Mutating a minibinder against a Knr4/Smi1-like protein

The target, a Knr4/Smi1-like domain-containing protein from Bacteroidota: MNLLSQHLQFITKKSDHETLNKRFQTRYSYLPDDYLAFLKTYSLLTNQSDTTWFNSIADFNETNDENDFKWNEFEIQSLDAFDGDVEIEQEVKNFWNKHIPIILSVKKGYSYFAINVSEENFGKIYYGDEPEFEEAVLVSNSFTSFIEAIQNKSLKKEYLDLF

The starting minibinder, 91 residues long: MIFKLIFALRKKLNKSEYLIIYEEFQKELAKLALQFLRKAKNGELSDEELEEIKEIIDELYELKNDESTLEKYKDFIQYRIDILEEIAYGQ

Folding the sequences together gives this model.
Amino acid sequence: MNLLSQHLQFITKKSDHETLNKRFQTRYSYLPDDYLAFLKTYSLLTNQSDTTWFNSIADFNETNDENDFKWNEFEIQSLDAFDGDVEIEQEVKNFWNKHIPIILSVKKGYSYFAINVSEENFGKIYYGDEPEFEEAVLVSNSFTSFIEAIQNKSLKKEYLDLF
Amino acid sequence: MIFKLIFALRKKLNKSEYLIIYEEFQKELAKLALQFLRKAKNGELSDEELEEIKEIIDELYELKNDESTLEKYKDFIQYRIDILEEIAYGQ
């Protein structure tokens, strides 16, 4: 994890002991251990241009005053686009109930990486982008493997270019 | 409406005003792109809607080339143009 700041020139700030609040834990009651350990390490982790960032515990708790995007902004946008269409709204909610957005990017349009928390795909990392955010593709089998792939530059160039 | 936001971004704005309007513009455009794409996939995109997409594309090219448009935003505008061109001309 420390290699992100050394190798990719990320701007970092260490955690201040904040924990995930009850609202978040009610929706996402069980997280992969490697991701949870990461969340406890950093309160700020962004690329040099501040266009791609990891969601922090403060972002998930909605206690971050910097207000650029909510941690679930792309879920909000998808729901807003289909307000009143119950079937599509349920599809969007079902997707985001299983996927925690761990990285948001505005570098090349709106995109994200998410960690899956369903039993079937627990801990797997997915990528999605606008306009259909919920059409996500598998990127890595775990958070640890994903971070290693960033450090080793073994991800697709289009993903690496976001950092 | 998206045309009002595009028009506002071409006016003389201070940096803070520009950034606020630009964020609203990007969110509104992402919403429209999603709505148009869903309709196109379902075969529900009307001729009138197709022409609206083409007008938005034309206005986005004008915005990209406008003197008021900061260089760092031109790639973002082009990204949106590419999405809409796929919907309008890639069918």
């Amino acid at each position: 994890m420390n290699l992100l700041s050394q190798h990719l020139q990320f701007i970092t700030k260490k955690s201040d002991h904040e924990t995930l609040n009850k609202r978040f834990q009610t929706r996402y009651s069980y997280l992969p251990d490697d991701y949870l350990a990461f969340l406890k390490t950093y309160s700020l982790l962004t690329n040099q241009s501040d266009t791609t960032w990891f969601n922090s515990i403060a972002d998930f708790n909605e206690t971050n005053d910097e207000n650029d995007f909510k941690w679930n902004e792309f879920e909000i946008q998808s729901l807003d686009a289909f307000d009143g269409d119950v079937e599509i709204e349920q599809e969007v909610k079902n997707f985001w109930n299983k996927h925690i957005p761990i990285i948001l990017s505005v570098k090349k349009g709106y995109s994200y990486f998410a960690i899956n928390v369903s039993e079937e795909n627990f801990g797997k990392i997915y990528y999605g982008d606008e306009p259909e955010f919920e059409e996500a593709v598998l990127v890595s089998n775990s958070f640890t493997s994903f971070i290693e792939a960033i450090q080793n530059k073994s991800l697709k160039k289009e993903y690496l270019d976001l950092f | 409406m998206i045309f009002k936001l595009i028009f506002a971004l071409r006016k003389k704005l201070n940096k803070s005003e520009y950034l606020i309007i630009y964020e609203e513009f990007q969110k509104e455009l992402a919403k429209l792109a999603l709505q148009f794409l869903r309709k196109a996939k379902n075969g529900e995109l009307s001729d009138e809607e197709l022409e609206e997409i083409k007008e938005i594309i034309d206005e986005l090219y004008e915005l990209k080339n406008d003197e008021s448009t900061l260089e760092k935003y031109k790639d973002f505008i082009q990204y949106r143009i590419d999405i809409l061109e796929e919907i309008a001309y890639g069918q």

Nothing here was measured experimentally; the structures and the effects on binding were all computed predictions.

The site combined a helical face of the target with neighbouring loops. Ala81, Phe82 and Pro131 offered a nonpolar patch, bordered by the acidic Glu73, Asp80, Glu130 and Glu132, with the loop from Val106 to Tyr110 alongside. From helix 2, the binder set Leu34 on that patch and Ala30 against Tyr110, while its Lys27, Lys31 and Lys41 paired with acids. From helix 4, Phe76 and Tyr79 lay along the loop, and Arg80 paired with target Glu130.

1. Q35D was worth a look, because it was predicted to impair binding severely. Binder Gln35 had rested on target Ala81 and hydrogen-bonded to its backbone, and with aspartate there no reliable complex emerged. Aspartate is shorter, cannot normally donate a hydrogen bond and brings negative charge to an acidic surface, any of which could have contributed. The starting design remained the running best.

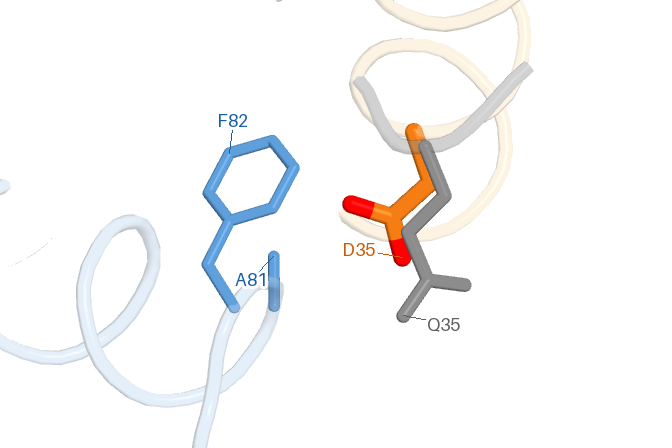
Q35D laid onto the earlier design's pose near target Ala81 and Phe82, with the old side chain gray, the new one orange and target residues blue. Throughout, dashed lines are the polar contacts of just the one model drawn; the text counts only contacts that most of the models share.

2. Swapped into the running best, F76R boosted predicted binding. Binder Phe76 had simply leaned on target Lys107. The arginine kept that contact, reached Lys108 and hydrogen-bonded to the Lys107 backbone, while binder Gln26 and the backbone of Lys27 picked up contacts with target Tyr110. An arginine beside lysines looks unpromising by charge, but a loop's backbone can accept hydrogen bonds whatever its side chains are, and that probably helped. F76R was carried forward.

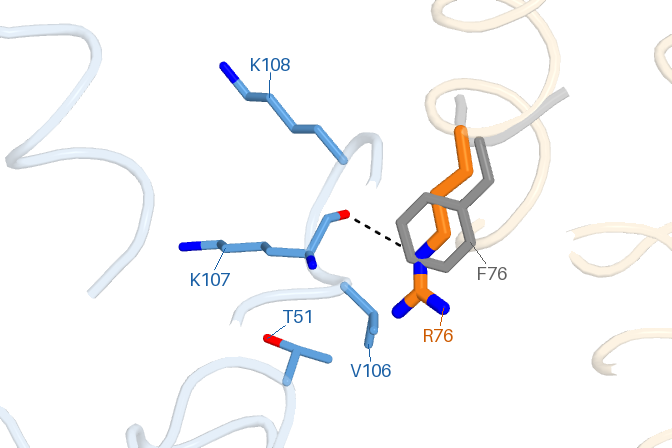
F76R beside target Thr51, Val106, Lys107 and Lys108.

3. Following Q35V+R76W+R80H, the binder was expected to bind far less tightly. In the running best, binder Gln35, Arg76 and Arg80 had hydrogen-bonded to the target backbone at Ala81, Lys107 and Lys108 respectively, and Arg80 had also formed a salt bridge with Glu130. The variant could not be placed with confidence. Losing those polar anchors together was a plausible cause, though no single mutation could be blamed.

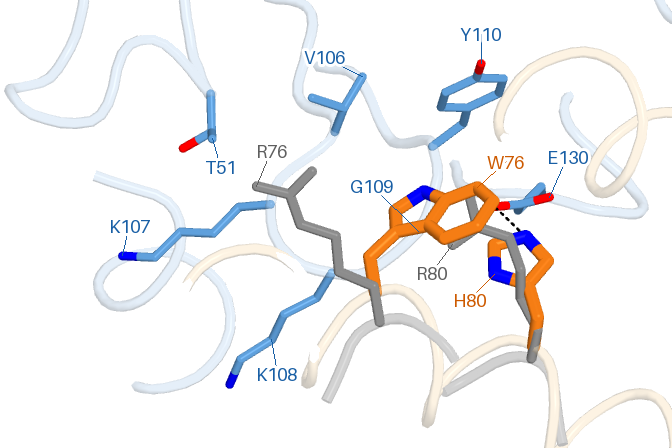
R76W and R80H with the target loop from Val106 to Tyr110 and nearby Glu130.

4. R80M on the target: a probable impairment, by the prediction. Methionine still touched target Glu130 but could supply neither the salt bridge nor the hydrogen bond to the Lys108 backbone. Binder Arg76 took up a salt bridge with Glu130 and Tyr79 bonded to that residue's backbone, while binder Lys27 lost its contacts with target Phe69 and Tyr110. The rearrangement apparently did not make up for the missing arginine.

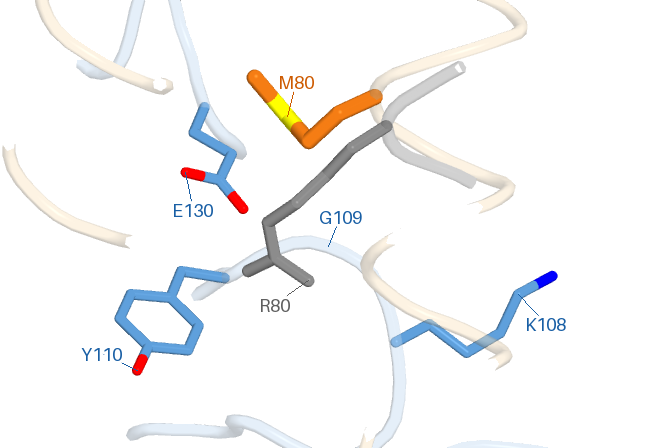
R80M near target Lys108, Gly109, Tyr110 and Glu130.

5. Q35K merited a look, because it impaired computed binding. Lysine stayed against target Ala81 but lost the backbone hydrogen bond. Nearby contacts shifted, with binder Lys31 leaving Ala81 for Gln77 and Leu34 reaching Ser78. Since both a negative and a positive replacement had now fared worse, the glutamine's hydrogen bond seemed to matter more than charge at this position.

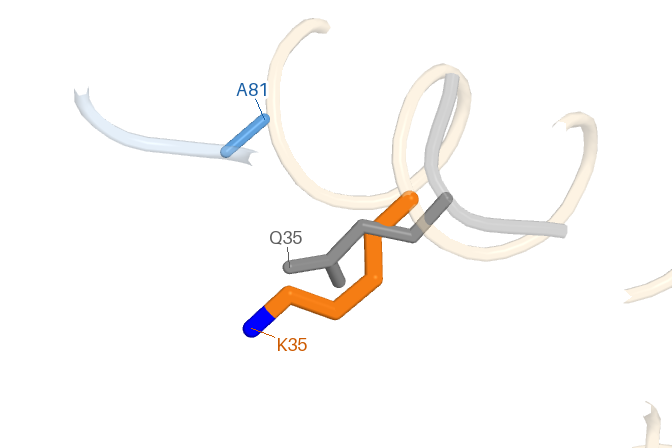
Q35K against target Ala81.

6. Introduced into the running best, E23F+L34Y+K41N weakened predicted binding. Binder Tyr34 reached target Ser78 and hydrogen-bonded to Glu134, but gave up the leucine's contact with Ala81. Asn41 only grazed target Glu132, where lysine had made a salt bridge, and Phe23 was as marginal as the glutamate before it. Binder Arg38 gained a salt bridge with Glu91, while Arg76 lost its bond to the Lys107 backbone. The losses presumably outweighed the gains, though the mutations' shares could not be separated.

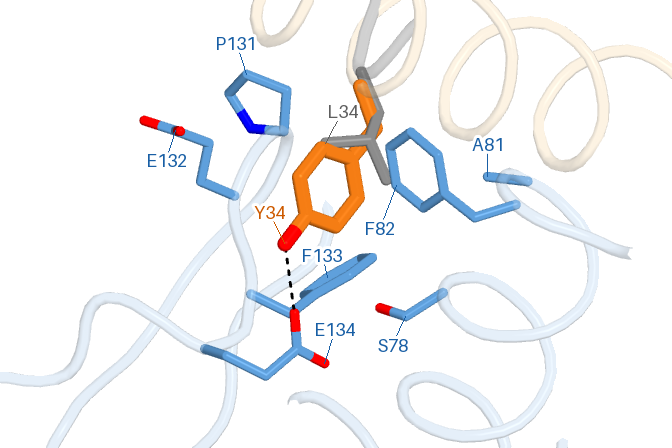
L34Y among target Ser78, Ala81, Phe82 and Pro131 through Glu134.

7. Following K27A+R38V+R76Y, the binder was predicted to hold the target far less tightly. Binder Lys27 had paired with target Glu73 and lain against Phe69 and Tyr110, Arg38 had covered Phe82, and Arg76 had bonded to the Lys107 backbone. There was no dependable model of the new contacts. Stripping long, positive side chains from across a largely acidic site probably cost both attraction and surface fit.

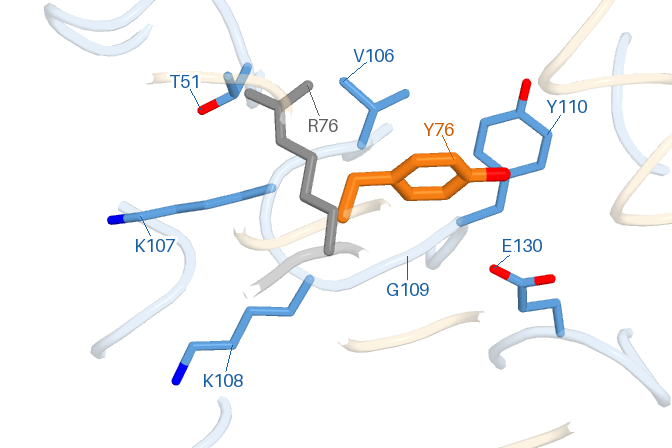
R76Y beside target Val106 through Tyr110, with Thr51 and Glu130.

8. E23W+L34Y+R80L on the target: a probable loss of modelled affinity. Unlike the glutamate, binder Trp23 settled against target Asp68, Phe69 and Glu73, and Tyr34 again added Ser78 and a hydrogen bond to Glu134. However, binder Lys27 lost its salt bridge with Glu73, and Leu80 kept only nonpolar contact with Glu130, leaving Arg76 to pair with that acid. The echo of R80M suggested that removing Arg80 was part of the cost.

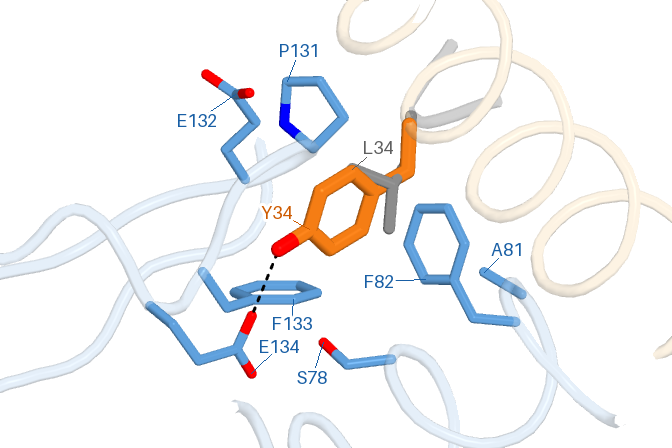
L34Y with target Ser78, Ala81, Phe82, Pro131, Glu132 and Glu134.

9. Q26F+L34M+L37R was worth a look, because it greatly improved predicted binding. Binder Met34 kept the leucine's contacts with target Ala81, Phe82 and Pro131, left Glu132, and reached Gln77, Ser78 and Phe133; a flexible, unbranched chain may have fitted this patch better. Arg37 lay along Pro131 and Glu132 as leucine had, and added a salt bridge to the latter. Phe26, like the glutamine, rested on target Tyr110. Elsewhere, binder Glu23 hydrogen-bonded to Tyr110 and Arg38 paired with Glu91, while Arg76 now bonded to the backbone of Val106 and no longer to that of Lys107. The gain belonged to the set, and all three mutations were carried forward.

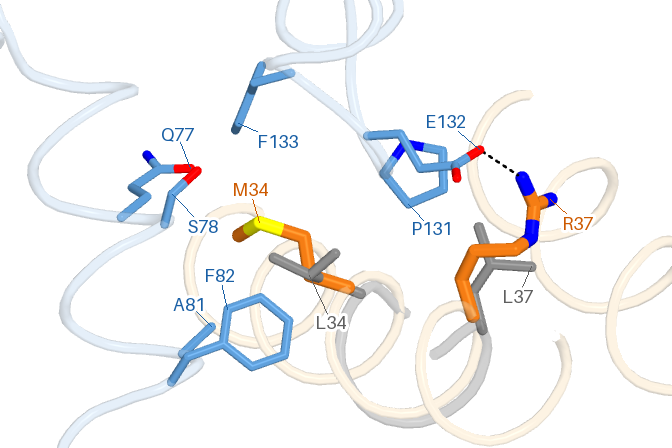
L34M and L37R among target Gln77, Ser78, Ala81, Phe82 and Pro131 through Phe133.

10. Swapped into the running best, M34A+R76T+R80Y sharply impaired computed binding. No trustworthy bound arrangement was found. Alanine was presumably too small to cover the patch that binder Met34 had occupied, and threonine and tyrosine were unlikely to reproduce the arginines' bonds to the target's loop backbone and Glu130. Any or all of these could have mattered.

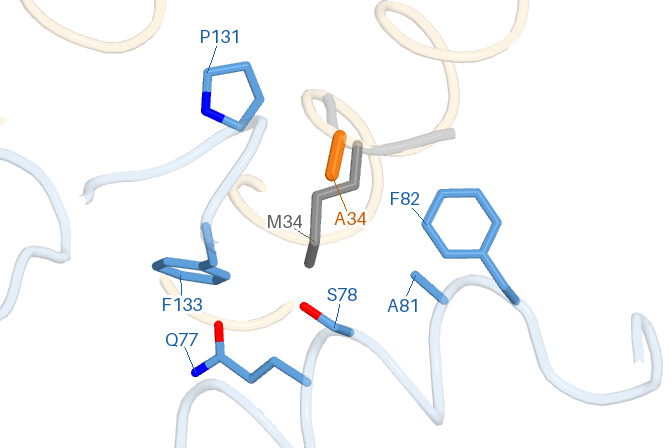
M34A laid onto the earlier design's pose, with target Gln77, Ser78, Ala81, Phe82, Pro131 and Phe133.

11. Following A30S, the binder was expected to bind about as tightly as the running best. Serine kept the alanine's contact with target Tyr110 and added hydrogen bonds to Gln77 and Glu130. A hydroxyl must shed water to enter an interface, so the new bonds may only have repaid that cost. Ala30 was retained.

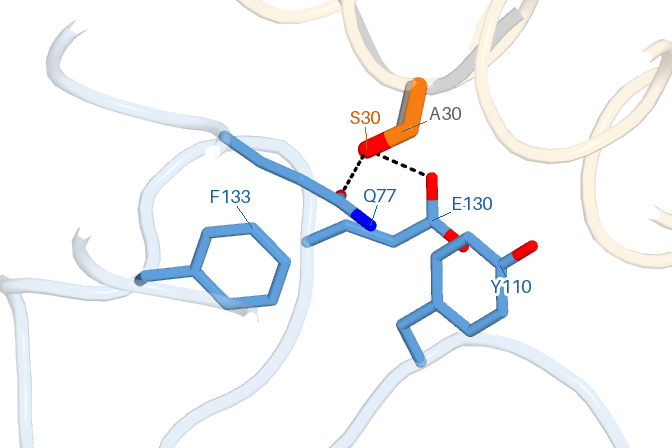
A30S near target Gln77, Tyr110, Glu130 and Phe133.

12. A30F+Y79F+R80Y on the target: a probable impairment, predicted to be large. The binder could not be positioned reliably, leaving only the old contacts as a guide. Its Ala30 had sat against target Tyr110, where a phenyl ring might not fit. Y79F removed the hydroxyl that had bonded to target Asp129, and R80Y removed the charge paired with Glu130. Crowding and lost polar contacts were both plausible causes.

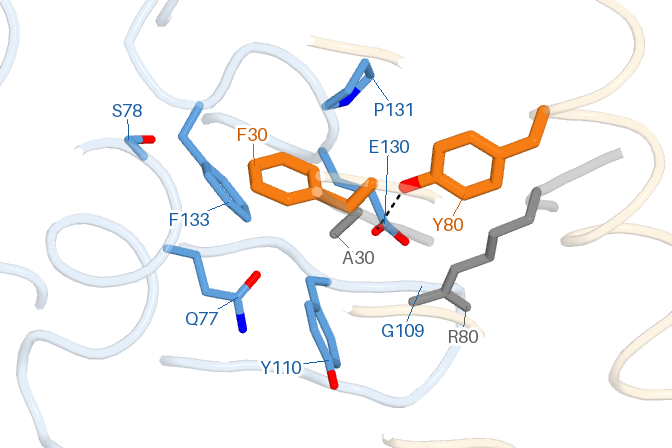
A30F and R80Y with target Gln77, Ser78, Gly109, Tyr110, Glu130, Pro131 and Phe133.

13. I20K deserved a look, because it left predicted binding essentially unmoved. Neither isoleucine nor lysine made a lasting contact with the target from this part of helix 2. Extra positive charge without a partner apparently offered little, and the mutation was not kept.

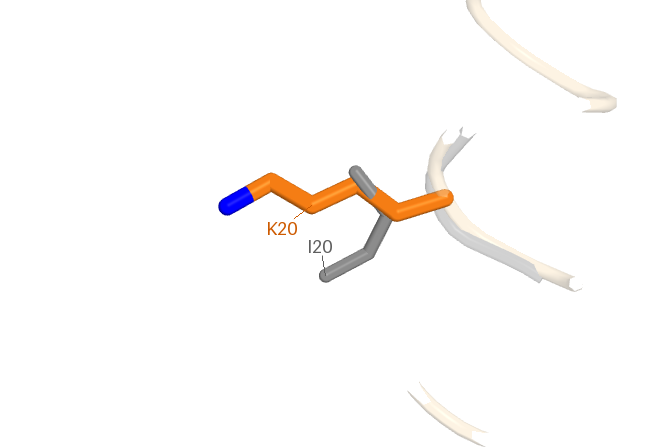
I20K, with no target residue close enough to be drawn.

14. Placed in the running best, R37K did not appreciably alter modelled binding. Lysine still lay against target Pro131 and Glu132 but lacked the arginine's salt bridge. That bridge therefore seemed dispensable, perhaps because binder Lys41 also paired with Glu132. Arg37 stayed.

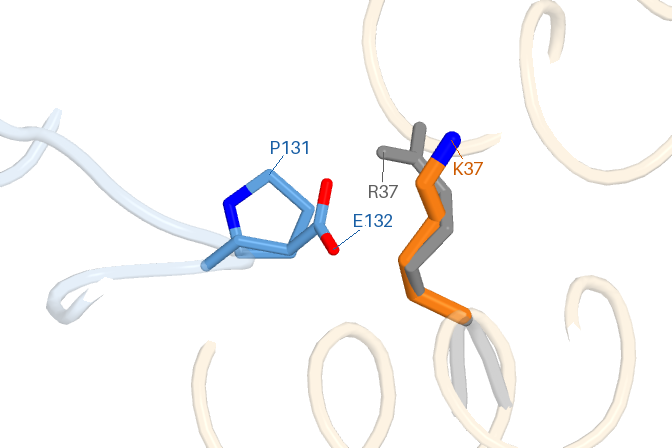
R37K against target Pro131 and Glu132.

15. Following K31R, predicted affinity stayed about level with the running best. Binder Lys31 had touched target Asp80 and Ala81 and formed a salt bridge with the aspartate, whereas arginine kept only Ala81. Ion pairs compete with water, and this one may have contributed little. Lys31 was kept.

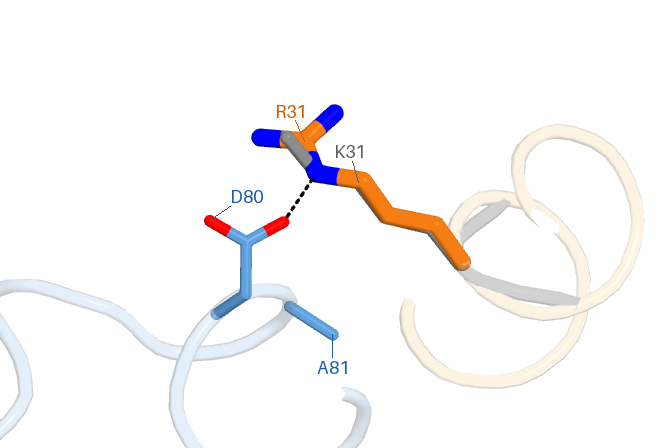
K31R beside target Asp80 and Ala81.

16. Y79W on the target: a probable wash, as computed. Tryptophan preserved the tyrosine's contacts with target Lys108, Gly109 and Glu130, and touched Asp129 without hydrogen-bonding to it. The position seemed to accommodate a larger ring without rewarding it, and the running best was unchanged.

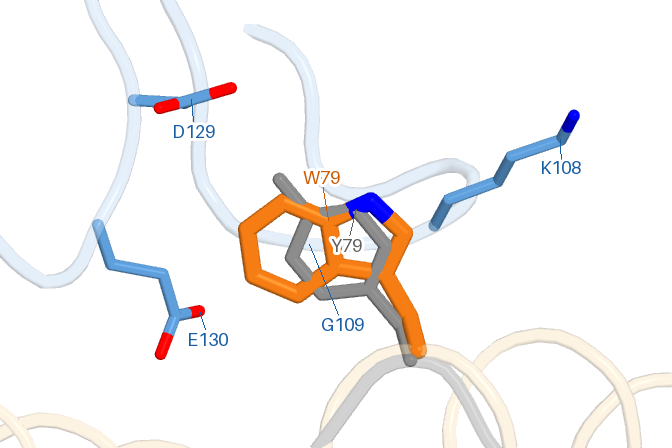
Y79W among target Lys108, Gly109, Asp129 and Glu130.

17. Y79N was worth examining, because it hardly shifted predicted binding. Asparagine gave up the tyrosine's contacts with target Asp129 and Glu130, stayed against Lys108 and Gly109, and hydrogen-bonded to the Gly109 backbone. Together with Y79W, this suggested that neither a ring nor the Asp129 bond was essential. Tyr79 remained.

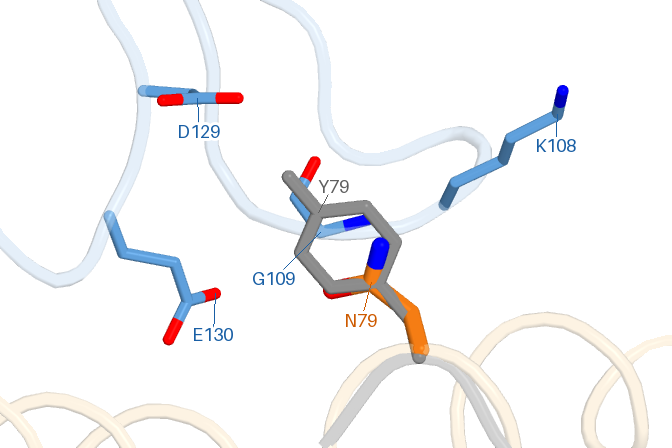
Y79N among target Lys108, Gly109, Asp129 and Glu130.

18. Swapped into the running best, F26N left computed binding about the same. Asparagine still met target Tyr110, although binder Glu23 lost a hydrogen bond to that residue, Lys27 no longer leaned on it, and Arg76 lost its bond to the Val106 backbone. Why those losses cost so little was not evident from the contacts. Phe26 was kept, but its ring appeared unnecessary.

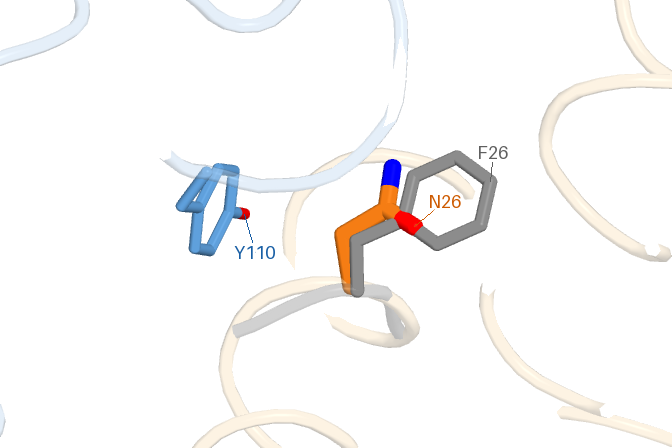
F26N against target Tyr110.

The best design overall was variant 9, which carried Q26F+L34M+L37R+F76R. It had a confidently modelled interface and was predicted to bind far better than the start.

Its sequence: MIFKLIFALRKKLNKSEYLIIYEEFFKELAKLAMQFRRKAKNGELSDEELEEIKEIIDELYELKNDESTLEKYKDRIQYRIDILEEIAYGQ

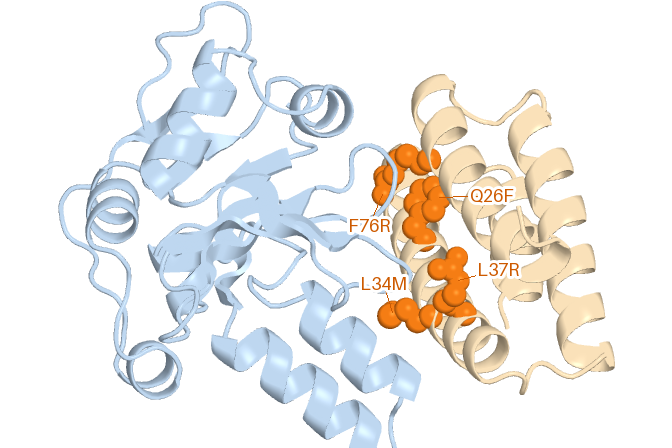
The whole final complex, with the target pale blue, the binder pale orange and the side chains that differ from the start as orange spheres.

On binder helix 2, the predictions favored a flexible nonpolar side chain at position 34, set among target Ala81, Phe82, Pro131 and Phe133. Methionine was never tested alone, but the tolerance of replacements at 26 and 37 made it the likeliest source of the large gain. Beside it, they favored glutamine at 35, bonded to the Ala81 backbone, and a small residue, alanine or serine, at 30. On helix 4, they favored arginine at 76 and 80, where it could reach the backbone of the target's Val106 to Lys108 stretch and, from 80, pair with Glu130.

Binder positions 20, 26, 31, 37 and 79 tolerated the single replacements tried, and an extra hydrogen bond or positive charge did not by itself improve predicted binding. The clearest things to avoid were aspartate or lysine at 35 and the loss of Arg80. Bulk at 30, alanine or tyrosine at 34, and removal of the basic residues at 27, 38 and 41 appeared only in combinations that fared worse, so the predictions argued against them less firmly.